# Reshaping a nanobody against an anti-sigma factor antagonist

The target is an anti-sigma factor antagonist from a Rhodocyclaceae bacterium.

Target sequence: MNVSTSTRDTVATIRLQGRFDFSVHREFREAVKSAVSASAVREIEIDLSAVSYMDSSALGMLLLSRENAATERKTVVLVRPAENVRQVLEVANFHKLFTIR

Starting nanobody, numbered sequentially: QVQLQESGGGLVQAGGSLRLSCAASGNTSIIGKMGWYRQAPGKERELVASISRGGSTNYADSVKGRFTISRDNAKNTVYLQMNSLKPEDTAVYYCAAGPAFLDFPPEFSPDFVLYWGQGTQVTVSS

All structures and binding outcomes here come from computation, not experiment.

## CDR1 and CDR3 along the target's helices

The first variant is Ile30Phe/Leu102Ile/Pro105Thr. In the starting design, our first template, Ile30 touches target Leu63, Leu102 touches target Phe22, Ser57 and Gly60, and Pro105 also meets Phe22. Predicted affinity is severely compromised. No reliable pose emerges, and no single mutation can be blamed.

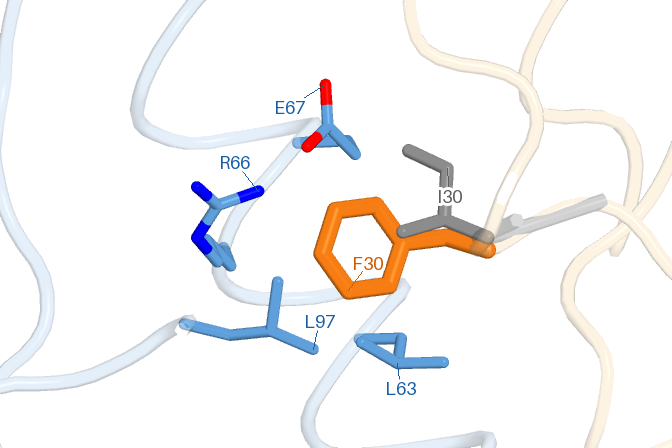
Ile30Phe overlaid on the template's pose near target Leu63 and Leu97, with the old side chain gray, the new one orange and target residues blue. The close-ups each come from a single predicted structure, whose polar contacts are dashed; only those that persist from model to model count as bonds in the text.

Leu114Pro replaces a CDR3 leucine resting against target Leu64 and Glu67. Predicted binding drops sharply, leaving the pose uncertain. Proline may both shorten the side chain's reach and distort the backbone.

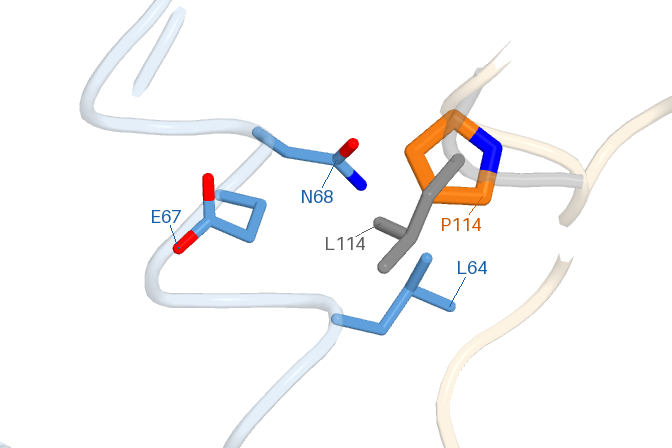
Leu114Pro overlaid on the template's pose beside target Leu64 and Glu67.

Ile30Leu/Phe101Glu/Tyr115Val alters Ile30, on target Leu63; Phe101, on target Ser56, Leu59, Leu63 and Phe94; and Tyr115, hydrogen-bonded to target Glu67. Against the template, modelled binding is far weaker. No placement is trustworthy, but a charge among nonpolar residues and a lost hydrogen bond are plausible costs.

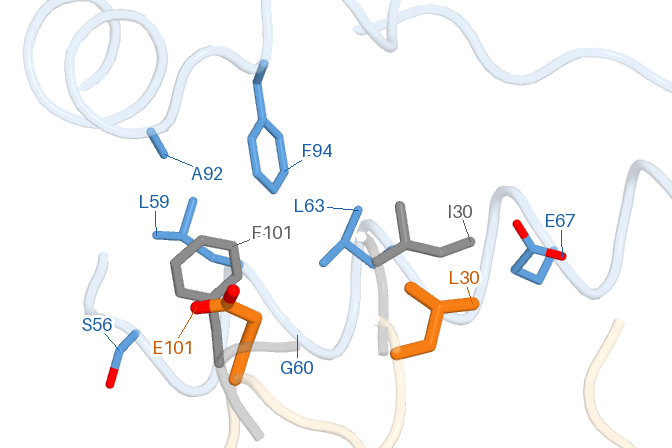
Phe101Glu and Ile30Leu with target Leu59, Leu63 and Phe94.

Leu102Ala trims the side chain lying on target Phe22, Ser57 and Gly60. The predicted effect is about neutral, so the template stays. Ala102 only grazes target Ser56 and Gly60, but binder Phe104 now meets target Phe22, while binder Phe101 gains a backbone hydrogen bond to target Ser56 and contact with Ala92. These gains may offset the loss.

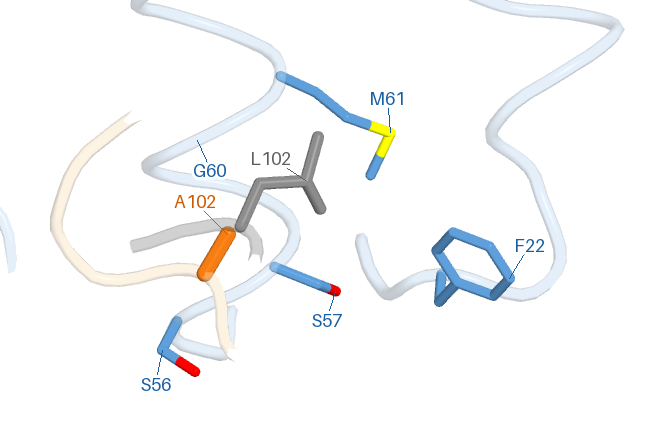
Leu102Ala with target Phe22, Ser56, Ser57 and Gly60.

## The edge near target Asn93 and Leu97

Ser29Trp enlarges a CDR1 residue with no lasting target contact. The variant far outperforms the template in predicted binding and replaces it. Trp29 lies against target Asn93 and Leu97, while binder Ile30 and Tyr115 gain packing on target Leu97 and Glu67, respectively. The broad indole ring probably covers surface that serine cannot reach.

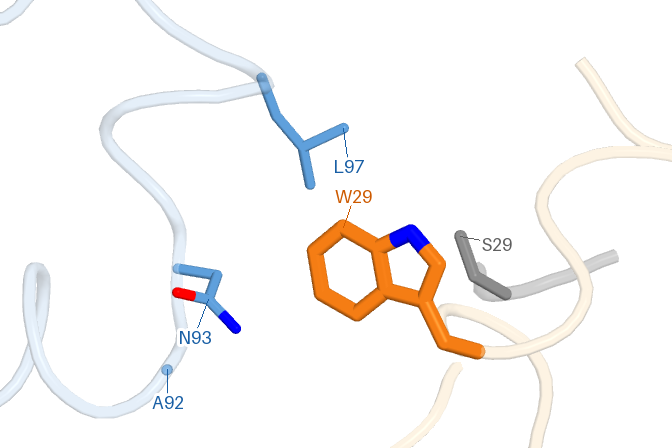
Ser29Trp with target Ala92, Asn93 and Leu97.

## CDR3 over the central helix

Ala100Leu/Phe101Gly/Phe104His changes Ala100, which skims target Gly60 and Leu63; Phe101, on target Ser56, Leu59, Leu63 and Phe94; and Phe104, on target Phe22. Predicted affinity is greatly improved, and all three mutations enter the template.

Leu100 now presses on target Leu59 and Leu63, and binder Leu114 also reaches Leu63. Gly101 only brushes target Ser56 and Ser57, His104 has no stable partner, and Ile30 loses target Leu97. Leucine may take over the nonpolar patch while glycine lets the loop relax, though their contributions cannot be separated.

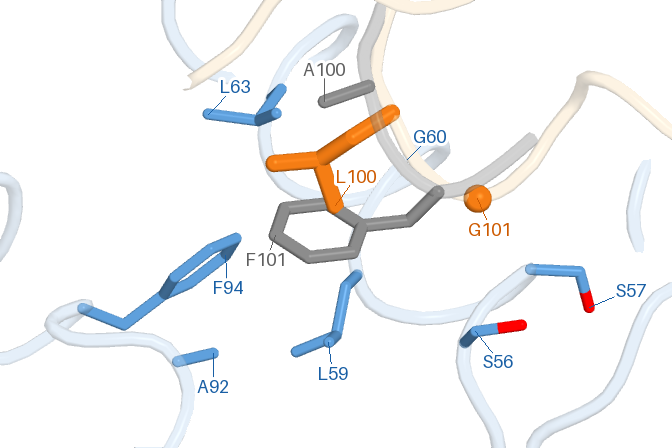
Phe101Gly and Ala100Leu with target Ser56, Leu59, Leu63 and Phe94.

Gly101Ser/Leu102Ile/Tyr115Gly changes the new glycine near target Ser56, the leucine on target Phe22, and the tyrosine bonded to target Glu67. Computed binding falls steeply, with no dependable pose. Removing the tyrosine side chain or restricting the loop could be responsible.

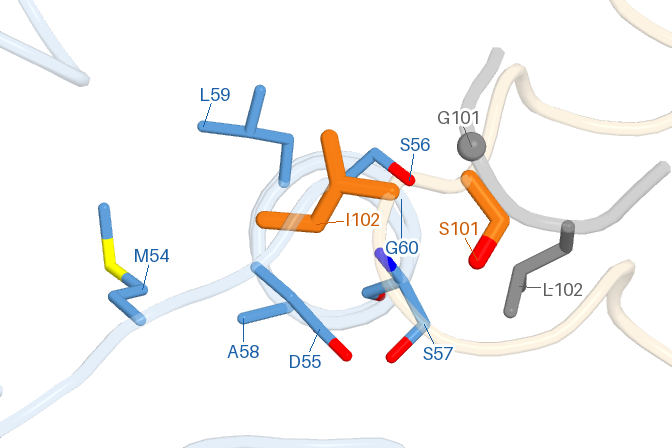
Leu102Ile and Gly101Ser overlaid on the template's pose near target Ser56, Ser57 and Gly60.

Pro99Ile replaces a proline seated on target Gly60, Leu63 and Leu64. Predicted binding is much weaker than the template's, and the pose is unresolved. Since isoleucine is also nonpolar, proline's compact shape or backbone constraint probably matters.

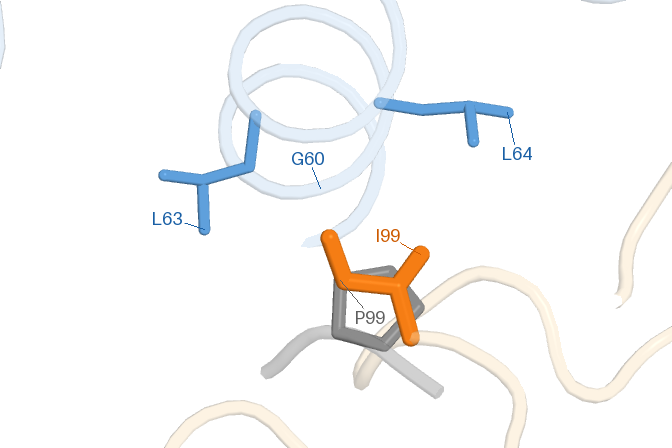
Pro99Ile with target Gly60, Leu63 and Leu64.

Leu100Ser/Leu114Asp exchanges two leucines that together cover target Leu59, Leu63, Leu64 and Glu67. The expected effect on binding is strongly negative. No contacts can be assigned, but polar replacements likely suit these target leucines poorly, and aspartate may repel Glu67.

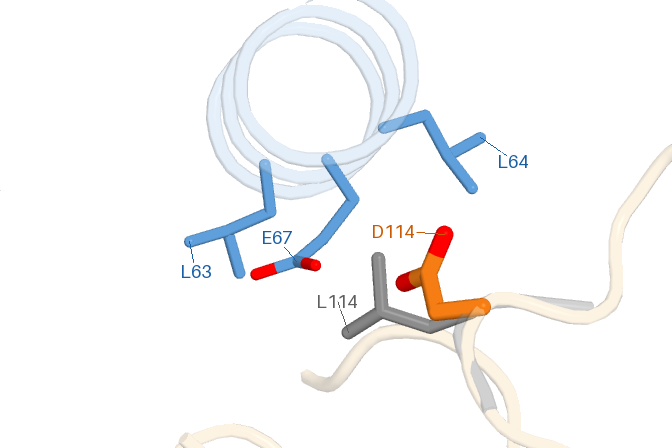
Leu114Asp overlaid on the template's pose beside target Leu63, Leu64 and Glu67.

Gly101Thr/Leu102Phe/Leu114Asp enlarges two residues beside target Ser57 and replaces the leucine on target Leu63, Leu64 and Glu67. In prediction, it falls far short of the template and finds no convincing pose. Aspartate is again a suspect, as is crowding in the loop.

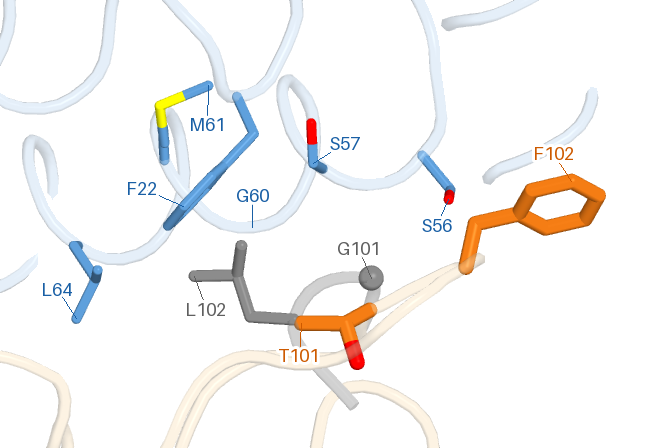
Leu102Phe and Gly101Thr overlaid on the template's pose near target Phe22, Ser57 and Met61.

Pro99Ala/Gly101Phe/Leu102Ala shrinks two residues touching target Gly60 and restores phenylalanine near target Ser56. Predicted affinity is heavily compromised, with no clear pose. Phe101 and Ala102 are tolerated in an earlier setting, so losing proline, or placing phenylalanine next to binder Leu100, may be the problem.

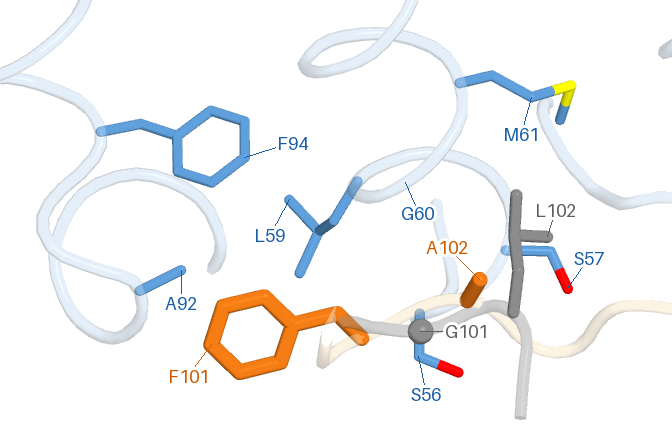
Gly101Phe and Leu102Ala with target Ser56, Leu59, Gly60 and Phe94.

## Between target Phe22 and Leu64

Pro99Arg/Phe112Trp changes the proline on target Gly60, Leu63 and Leu64 and the phenylalanine on target Phe22. Modelled binding plunges. Without a credible pose, one guess is that long, charged arginine fits poorly in proline's nonpolar seat.

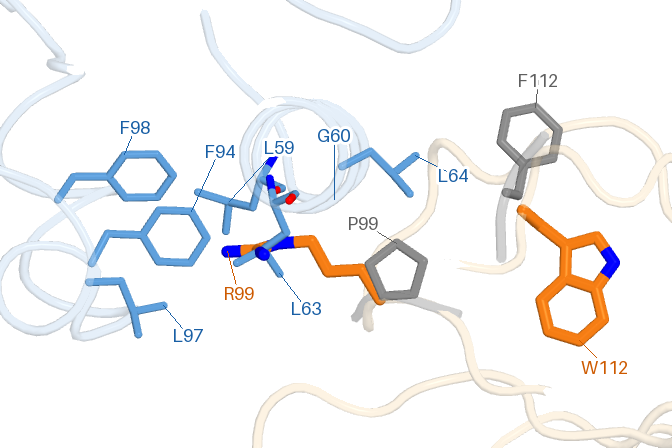
Pro99Arg and Phe112Trp overlaid on the template's pose with target Gly60, Leu63 and Leu64.

Leu102Asn/Phe112Val replaces two residues that both touch target Phe22. Compared with the template, predicted binding is far weaker. Asn102 holds no steady contact and Val112 shifts to target Leu64. Binder Leu100 and Asp111 also lose their packing on target Leu63 and Arg29, respectively. Uncovering Phe22 seems to loosen the wider interface.

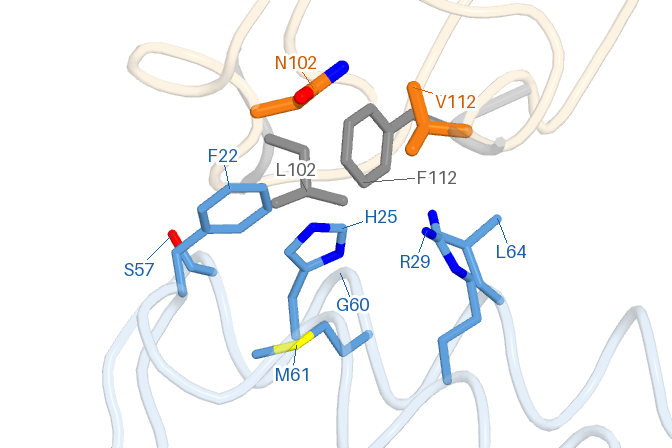
Leu102Asn and Phe112Val with target Phe22, Arg29 and Leu64.

Pro99Tyr/Gly101Gln/Val113Phe enlarges the proline over target Gly60, the glycine near target Ser56 and Ser57, and a valine grazing target Leu64. The computed effect is strongly negative. The pose is uncertain, but the added bulk may hold CDR3 off the helix.

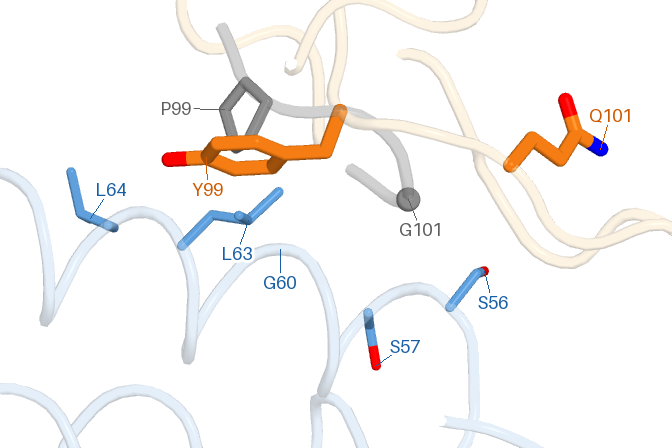
Pro99Tyr and Gly101Gln with target Ser56, Ser57, Gly60 and Leu64.

Leu100Asn/Leu102Trp/Leu114Ile alters three leucines whose partners include target Leu59, Phe22 and Leu64, respectively. It is predicted to underperform the template by a wide margin and has no settled pose. Asparagine's polarity and tryptophan's size are both possible causes.

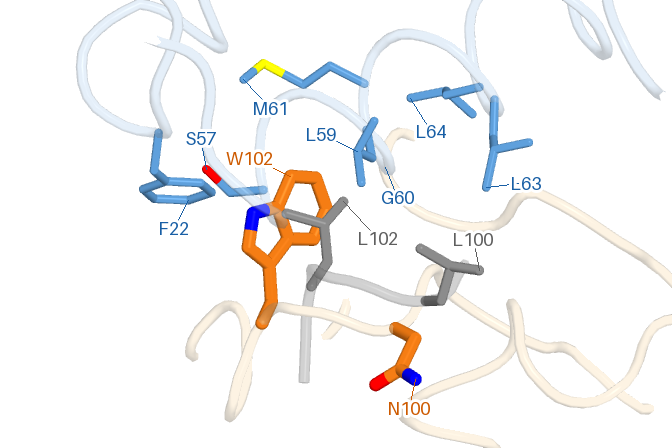
Leu102Trp and Leu100Asn with target Phe22, Leu59 and Leu63.

Leu102Met/Pro105Val changes the leucine on target Phe22, Ser57 and Gly60 and the proline on Phe22. Predicted affinity is improved, and this becomes the template. Both new residues keep the old partners. Binder Leu100 gains target Phe94, and the Gly101 backbone forms hydrogen bonds to target Ser56 and the backbone of Ser57. Together, flexible methionine and the removal of a proline may let the loop settle closer.

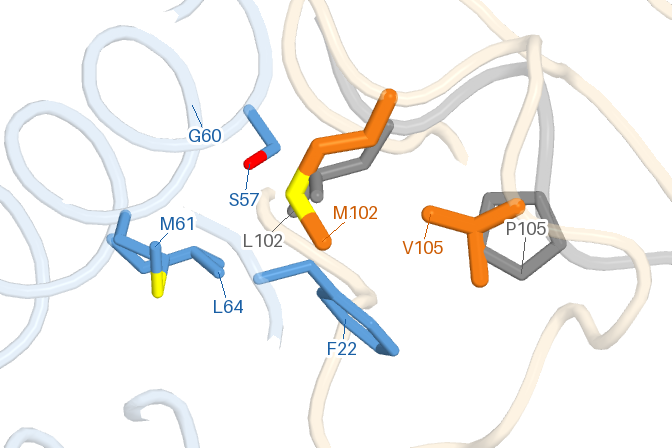
Leu102Met and Pro105Val with target Phe22, Ser57 and Gly60.

## The patch around target Leu59 and Phe94

Trp29Leu/Leu100Tyr/Phe112Ser changes Trp29, on target Asn93 and Leu97; Leu100, on target Leu59, Leu63 and Phe94; and Phe112, on target Phe22 and His25. Predicted binding drops greatly. Leu29 loses steady contact, Tyr100 only skims the central helix, and Ser112 merely brushes target Leu64. Poorer packing across these sites probably explains the decline.

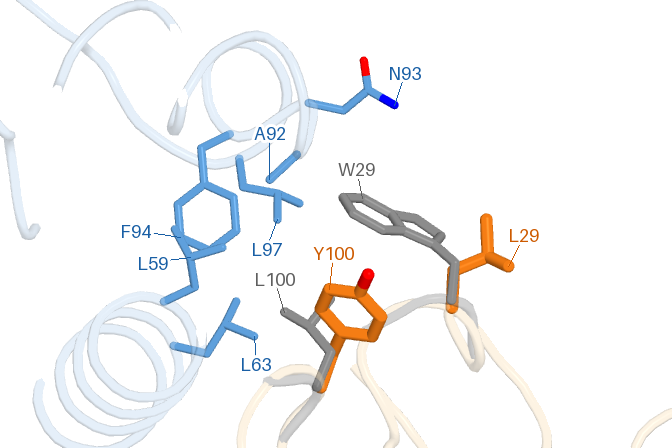
Leu100Tyr and Trp29Leu with target Leu59, Asn93, Phe94 and Leu97.

Pro99Thr/Leu100Phe replaces neighbours that share target Leu63 and also reach target Leu64 and Phe94, respectively. Against the template, modelled binding is far weaker. Thr99 keeps target Gly60 and Leu64 but loses Leu63, which binder Ile30 picks up, and Phe100 retains leucine's partners. These modest contact changes do not explain so large a loss.

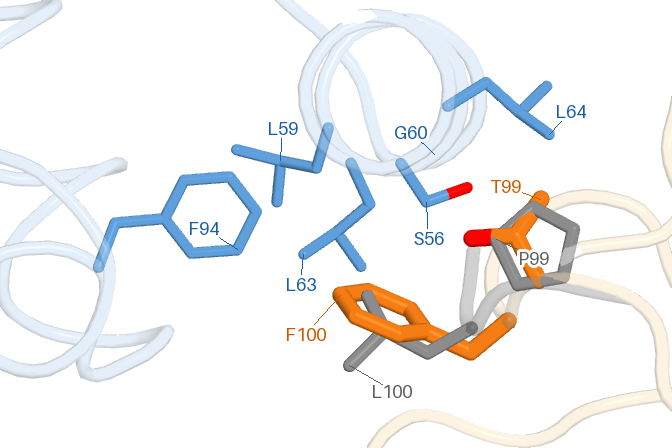
Leu100Phe and Pro99Thr with target Leu59, Gly60, Leu63 and Phe94.

## The whole interface

The best design carries Ser29Trp/Ala100Leu/Phe101Gly/Leu102Met/Phe104His/Pro105Val and is predicted to bind far better than the start.

Final sequence: QVQLQESGGGLVQAGGSLRLSCAASGNTWIIGKMGWYRQAPGKERELVASISRGGSTNYADSVKGRFTISRDNAKNTVYLQMNSLKPEDTAVYYCAAGPLGMDHVPEFSPDFVLYWGQGTQVTVSS

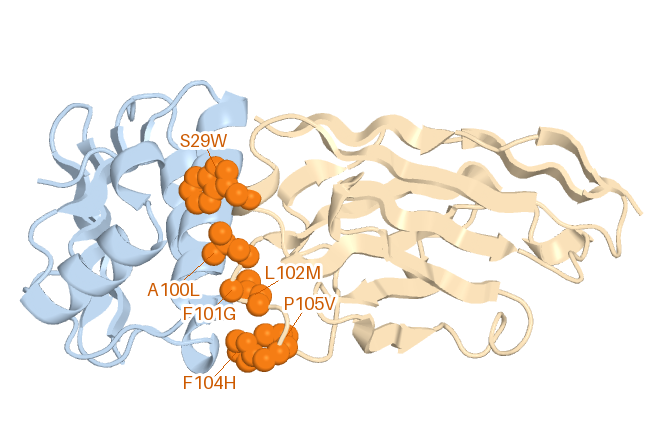
The final complex, with the target pale blue, the binder pale orange and side chains that differ from the start as orange spheres.

The predictions favor a close, nonpolar fit along the target's central helix: proline at binder position 99 and leucines at 100 and 114. At binder position 29 they favor tryptophan against target Asn93 and Leu97, the only gain traced to a single mutation.

Around target Phe22, the favored design places hydrophobic Met102, Val105 and Phe112. Its polar links run from the Gly101 backbone to target Ser56 and Ser57, from Tyr115 to target Glu67, and from Asp111 to target Arg29, a salt bridge never tested directly by mutation.

The predictions argue against replacing Pro99 or putting proline at 114. Less conclusively, because the mutations come in groups, they also disfavor polar or aromatic residues at 100, aromatic ones at 102, aspartate at 114, and small replacements for Phe112 or Tyr115.